The target is an ATP-grasp domain-containing protein from Betaproteobacteria.

Target sequence: MHLLYPCDPFNKKKPDEAYEEEFCAAQHNGFTCFLFSFEDFECGEFRPHPAKVFEGDILYRGWMLTPERYAQLQESIELMGATVVVTAENYRRCHYLPEWYDQCKDLTPTTITLAKNDDFSLALSTTGWNAYFVKDFVKSLTTSRGSVAKNAAEVHEVVTLIERYRGKLEGGVCIREFEDLLHETEERYFVLRGKVLARNGIIPDIVQDIARRIESPFFSVDIVFNTEGKPRLIELGDGQVSDRKQWPANTFIEALNSAV

Starting minibinder sequence: GELTPEERAFIETRDYLRRSKRDLIEEFREEGEEIDDVSEYRLEFELRQEIEELFSDGSPDSRFLKRILLRKLRHLF

In silico complex, binder last:
């Protein structure tokens, strides 16, 4: 398994500043690492550095991509004679909430999916929920108050803000029953080829259970406790585009290395 | 190594945006607004508008720098 990072936009032989610490840790732990120009890739040109030794199973670590753009990256990697650790199907499964929700609906707050132009008032009239947490298929506007709505009009306002501030609403609208979550308890776990990677080495049962349910070689799991002390799944993500959050770069890379 | 004109423009713009961010945060506090998740996205929006204005001439160099700055905005600070 080899790692692929975006290069500095102005120096194709250096990692992008945002990924430099992780790239250096990966090299120090004995990973073979490759760089590519994300800007050239967006223009249809994929040229990994070093190119002549680009082979084997490739794990991307970089900027978030739409499922369509990730499929283009997979195709580009395959045209170079390499393979991907995570297929476009696996990427989409963890990247879009509706793709994983049914597999984990007993572990996460109840969520309904709507199109941007659906009648939110009609759809929400039968829920009986006191408040709503609003996001697109990938992420919310905020992790707390700014994404919370008390009625359909406020849901519409949050959707409008997502579109305004991010330039688009990805996929559609996810409206989750609001739970009072203890955000200071939030922890991001990773799963690599079925092995749970925990920052502190402590693996909660809920994360082990999710690892058995989700068909992807590499994904992230965000767990938060509610005010009743119950662990809740609040997000899955493709591991290739998931931030380390509290993970030190060296700890993260050592964890990856332990699971290869 | 020696900076290219494009790299120098990126660095100068990044430094400008860091200063602009500090000034905006101070303006929000003077208005009595607490900095929270909503204020952070409003701040990001204002900085995106500044990038759009700075690189509005449609030239290839402006489009390239704009794309990079917008993509990296959350990582400039």
């Amino acid at each position: 398994m080899h790692l692929l990072y975006p290069c500095d936009p102005f120096n194709k032989k250096k990692p992008d500043e945002a990924y430099e610490e992780e790239f250096c840790a990966a090299q120090h732990n004995g990973f073979t690492c490759f760089l590519f120009s994300f800007e050239d890739f967006e223009c249809g040109e994929f040229r990994p550095h070093p190119a002549k030794v680009f082979e084997g199973d490739i794990l991307y670590r970089g900027w978030m991509l739409t499922p369509e753009r990730y499929a283009q990256l997979q195709e580009s990697i395959e045209l170079m004679g390499a393979t991907v650790v995570v297929t476009a199907e696996n990427y989409r499964r963890c990247h879009y909430l509706p793709e994983w929700y049914d597999q984990c609906k007993d572990l996460t707050p109840t969520t309904i999916t709507l199109a941007k132009n659906d009648d939110f008032s009609l759809a929400l009239s039968t829920t009986g929920w006191n408040a709503y947490f609003v996001k697109d298929f990938v992420k919310s506007l905020t992790t707390s108050r700014g994404s919370v709505a008390k009625n359909a009009a406020e849901v519409h306002e949050v959707v409008t803000l997502i579109e305004r501030y991010r330039g688009k609403l990805e996929g559609g609208v996810c409206i989750r029953e609001f739970e009072d979550l203890l955000h200071e308890t939030e922890e991001r776990y990773f799963v690599l080829r079925g092995k749970v990677l925990a920052r502190n080495g402590i693996i909660p049962d809920i994360v082990q259970d999710i690892a058995r349910r989700i068909e992807s070689p590499f994904f992230s799991v965000d767990i938060v406790f509610n005010t009743e002390g119950k662990p809740r799944l609040i997000e899955l993500g493709d591991g290739q585009v998931s931030d380390r959050k509290q993970w030190p770069a060296n700890t993260f890379i050592e964890a990856l290395n332990s699971a290869v | 190594g020696e900076l290219t004109p494009e790299e120098r423009a990126f660095i100068e713009t990044r430094d400008y945006l860091r200063r602009s961010k500090r000034d905006l945060i101070e303006e929000f506090r003077e208005e009595g607004e607490e900095i929270d998740d909503v204020s952070e996205y409003r701040l990001e929006f204002e900085l995106r508008q500044e990038i759009e204005e700075l690189f509005s001439d449609g030239s290839p160099d402006s489009r390239f720098l704009k794309r990079i700055l917008l993509r990296k905005l959350r990582h400039l600070f």

All structures are computed, and effects on binding are estimated from the modelled interfaces rather than measured.

## Candidate 1

The binder's F45 rests against target R164 and Y165, and its H75 against target A18 and W63. What follows from F45I with H75M?

Prediction: Predicted affinity is much lower, so the parent sequence stays. No reliable complex emerges. Flat rings may suit these partly aromatic surfaces, but either edit could be responsible.

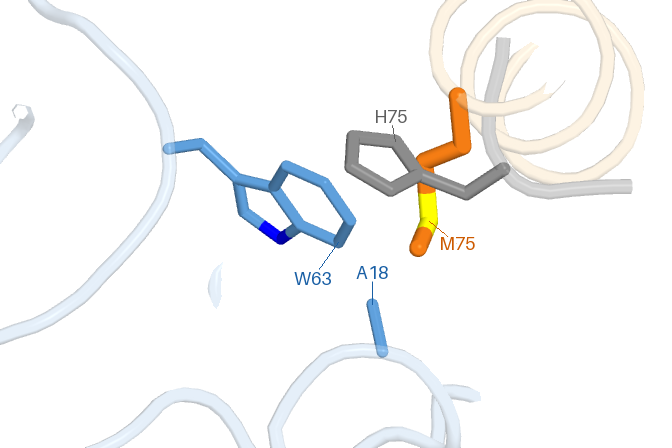
H75M overlaid on the parent's pose near target A18 and W63, with the old side chain gray, the new one orange and target residues blue. Only one of the repeated predictions is pictured each time, with dashes for its possible hydrogen bonds; only those that persist from model to model count as bonds in the text.

## Candidate 2

Binder K66 has no lasting target contact, while K72 forms a salt bridge with target D16 and touches target W63. How do K66I and K72V fare?

Prediction: Predicted affinity is about the same, and neither edit is kept. Neither new residue holds a contact, but binder R14 and R18 now reach target E17, perhaps offsetting the lost bridge.

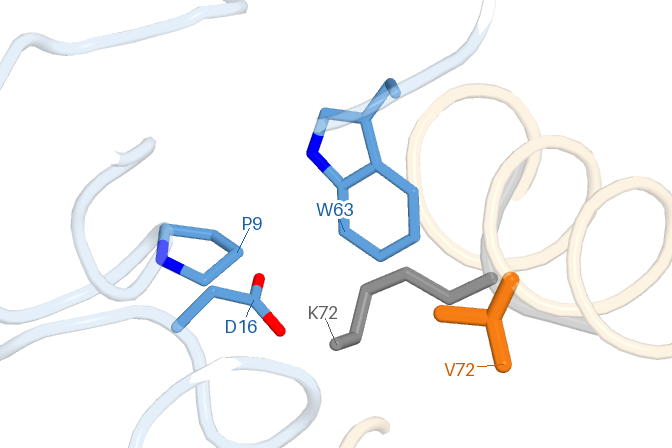
K72V beside target P9, D16 and W63.

## Candidate 3

Binder R48 grazes target Y165, and binder L65 lies against target F10. What do R48Y and L65N do?

Prediction: They give far lower predicted affinity and are dropped. Y48 only brushes target R164 and Y165, and N65 scarcely reaches target F10. Polar asparagine is probably a poor substitute for leucine beside that ring.

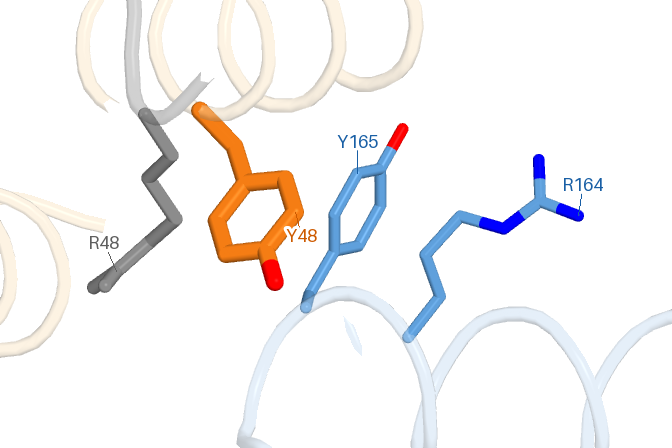
R48Y beside target R164 and Y165.

## Candidate 4

Binder F64 touches target F10 and E39, and binder I68 touches target P9 and E39. What happens with F64M and I68A?

Prediction: Predicted affinity hardly moves, and the parent sequence remains. M64 keeps contact with target E39, while A68 makes only glancing contacts. The binder shifts, and its first helix gains packing against target P9 and E17, which may compensate.

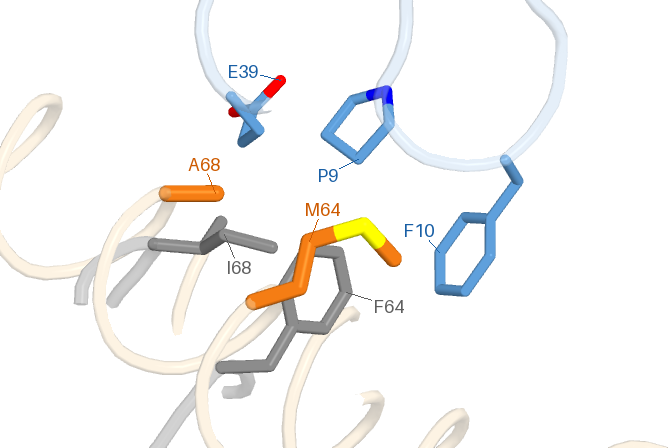
F64M and I68A near target P9, F10 and E39.

## Candidate 5

Binder R22 has no stable target partner, whereas K72 meets target D16 and W63. What if R22V accompanies K72V?

Prediction: This pair has lower predicted affinity and is discarded. V22 stays unengaged, V72 skims target W63, and the shifted binder loses some packing against target F10 and T142. Since K72V is tolerated in candidate 2, the missing salt bridge alone seems an insufficient explanation.

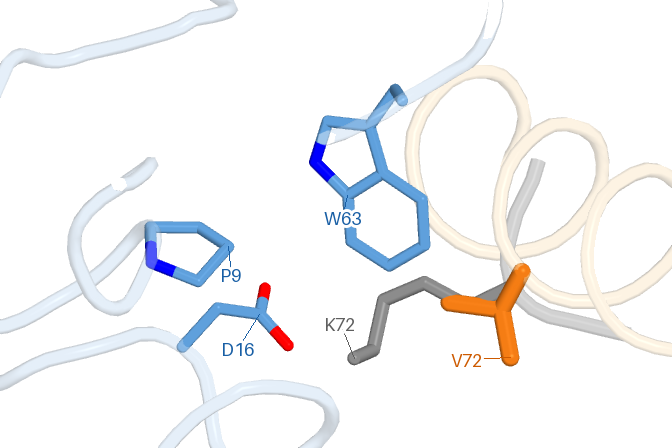
K72V near target P9, D16 and W63.

## Candidate 6

Binder F64 and I68 together cover target P9, F10 and E39. What is the effect of F64R with I68K?

Prediction: Predicted affinity is far lower, with no dependable binding pose, so both are rejected. Despite the acidic E39, this target patch probably prefers nonpolar partners, consistent with its tolerance of methionine and alanine.

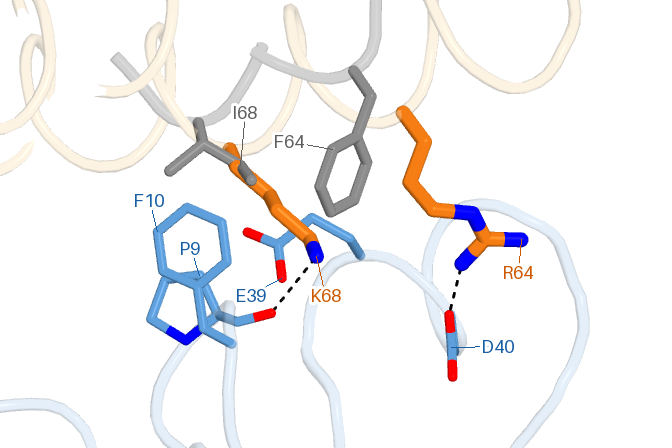
F64R and I68K near target P9, F10, E39 and D40.

## Candidate 7

The binder's F10 meets the target's F10. Binder R71 lies against target F38 and W63 and forms salt bridges with target E39 and E42. How do F10V and R71Y fare?

Prediction: Much lower predicted affinity rules out the pair, and the binder cannot be placed reliably. Tyrosine lacks the charge to pair with the glutamates, a plausible cause, though the smaller valine may contribute.

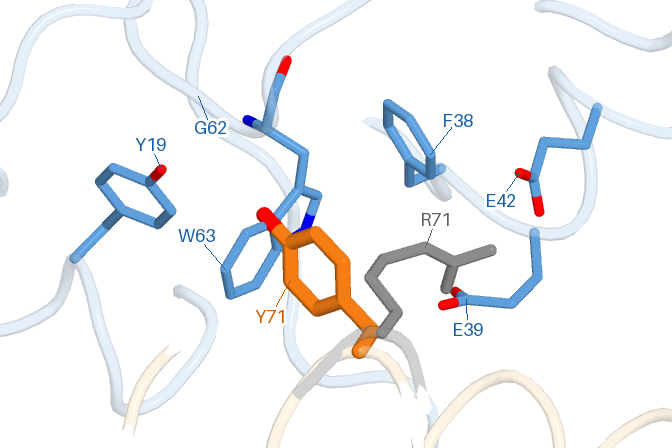
R71Y overlaid on the parent's pose near target F38, E39, E42 and W63.

## Candidate 8

Binder V38 brushes target T142 and G146, while binder F45 contacts target R164 and Y165. What comes of V38L with F45Y?

Prediction: Predicted affinity is higher, and this becomes the parent sequence. In a shifted pose, L38 nestles against target L161, I162 and Y165, and Y45 retains contact with target Y165. Leucine's longer reach into a hydrophobic patch may explain the gain, although neither edit is tested alone.

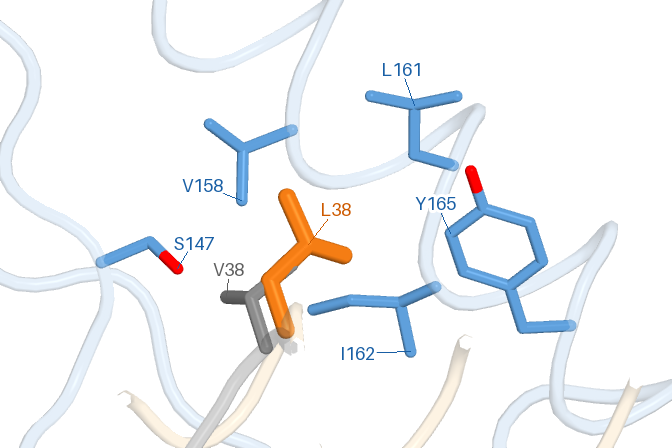
V38L near target L161, I162 and Y165, with the old binder overlaid on the new pose.

## Candidate 9

Binder F10 sits against target F10, and binder E44 has no persistent target contact. What do F10Y and E44S bring?

Prediction: They bring lower predicted affinity and are not retained. Y10 still meets the target ring and S44 stays free, but the pose moves and binder R14 loses its salt bridge to target E17. The added hydroxyl may disturb how the first helix sits.

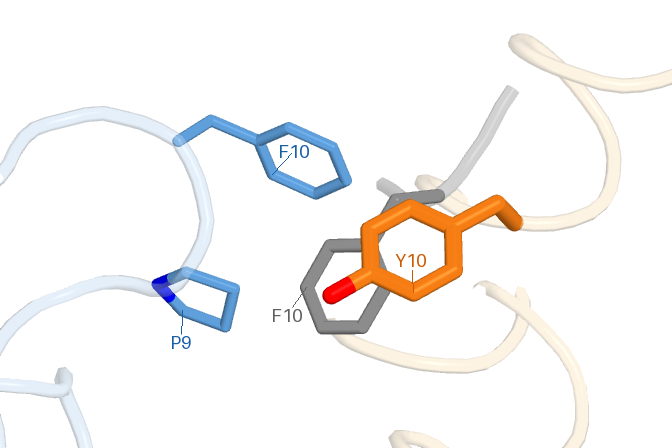
Binder F10Y beside target P9 and F10.

## Candidate 10

In a binder loop, D36 touches target R145 and hydrogen-bonds to target S147. Binder I68 contacts target P9 and E39. What follows from D36G and I68N?

Prediction: Predicted affinity ends up lower, so the parent sequence stands. N68 still touches target P9 and hydrogen-bonds to target E39, but G36 hardly reaches target R145. A looser loop or the cost of burying an amide could be responsible.

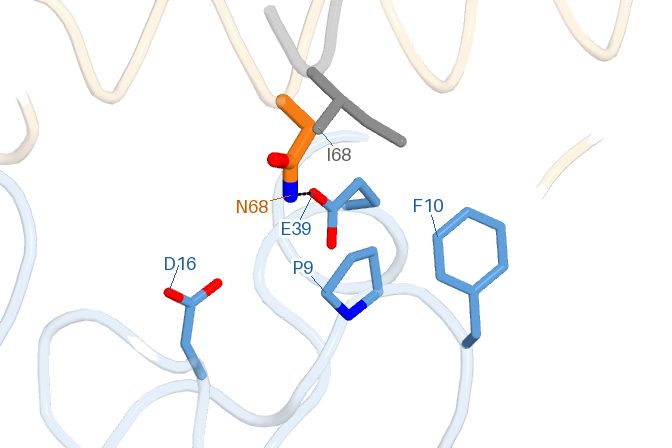
I68N near target P9, F10, D16 and E39.

## Candidate 11

Binder L38 contacts target L161, I162 and Y165, and binder Y45 also meets that tyrosine. How does L38F fare with the reversal Y45F?

Prediction: With lower predicted affinity, this candidate is set aside. F38 keeps only target L161, while F45 touches target R164 and Y165. The rigid ring at 38 may fit the patch less well than leucine.

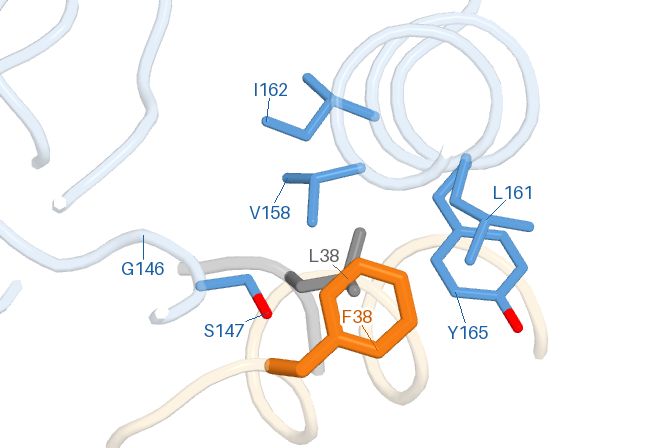
L38F near target V158, L161, I162 and Y165.

## Candidate 12

Binder L38 sits on target L161, I162 and Y165, and binder L65 on target F10. What happens with L38H and L65F?

Prediction: Predicted affinity is much lower, and both are dropped. F65 still touches target F10, but H38 holds no target contact, suggesting that polar histidine suits the hydrophobic patch poorly.

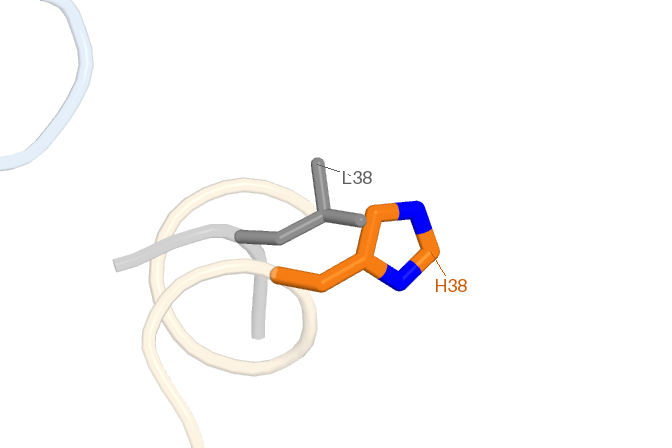
L38H, with the old binder overlaid on the new pose and no target residue near enough to draw.

## Candidate 13

Binder E40 touches target T142 and hydrogen-bonds to its side chain and to the target backbone from L141 to T143. Binder R74 leans on target L141. What do E40Q and R74G do?

Prediction: They leave predicted affinity essentially unchanged and are not adopted. Q40 loses the backbone bonds but keeps its other contacts with target T142, and G74 only skims that loop. The lost contacts appear dispensable.

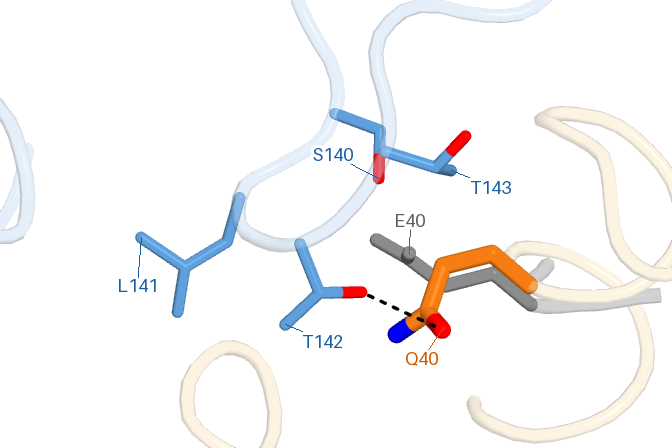
E40Q beside target S140, L141, T142 and T143.

## Candidate 14

Binder Y41 lies against target I162, Y165 and R166, and binder Y45 against target Y165. What results from Y41M with Y45M?

Prediction: Lower predicted affinity leaves the parent sequence in place. M45 still meets target Y165, but M41 trades the target helix for target L141. Flexible methionines probably cover this helix less well than broad rings.

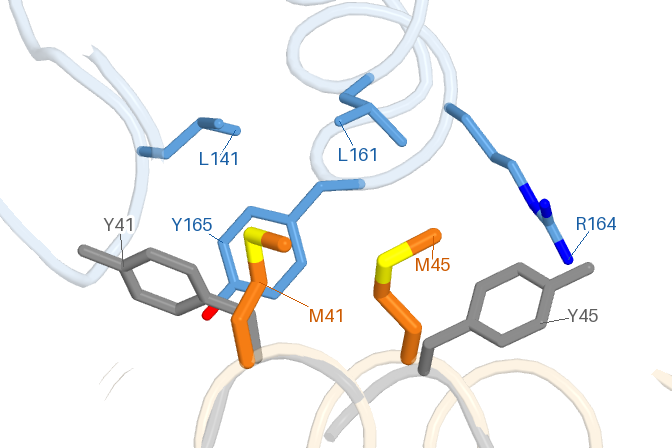
Y41M and Y45M near target L141, L161, R164 and Y165, with the old binder overlaid on the new pose.

## Candidate 15

Neither E44 nor L54, both in the binder's second helix, steadily contacts the target. How do E44Q and L54M fare?

Prediction: Predicted affinity is higher, and both edits are kept. Neither new residue engages the target. Elsewhere, binder F64 gains target P9 and binder K72 pairs with target E17, while binder D37 loses contacts. These changes do not clearly explain the gain.

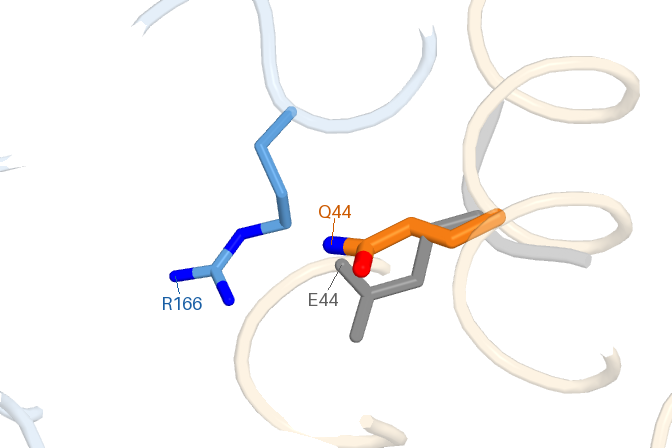
E44Q near target R166.

## What the target favors

Candidate 15 is the best design overall, carrying V38L, E44Q, F45Y and L54M, with a confidently modelled interface and higher predicted affinity than the start.

Final sequence: GELTPEERAFIETRDYLRRSKRDLIEEFREEGEEIDDLSEYRLQYELRQEIEEMFSDGSPDSRFLKRILLRKLRHLF

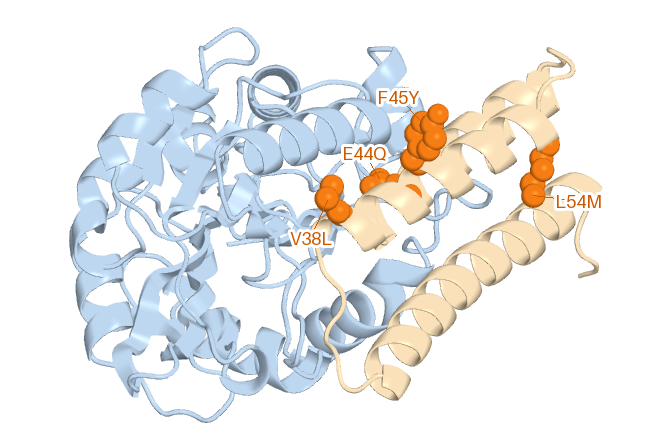
The final complex, with the target pale blue, the binder pale orange and side chains that differ from the start as orange spheres.

Because every candidate pairs two edits, individual preferences are inferred. The predictions favor leucine at binder position 38 and aromatic rings at 41 and 45, covering the target helix from L161 to R166. Nearby, binder D36 and D37 hold the target loop around T142 and R145.

Around target P9 and F10, they favor nonpolar side chains at binder positions 10, 64 and 68, with smaller ones tolerated at the latter two. Positive charges complement the target's acids: binder R71 pairs with target E39, and binder R18 and K72 with target E17, although K72 can be replaceable. Binder R71 and H75 also cover target W63.

The predictions argue against histidine or phenylalanine at binder position 38, polar or charged residues at 64, 65 and 68, and replacing the binder's F10, Y41 or R71.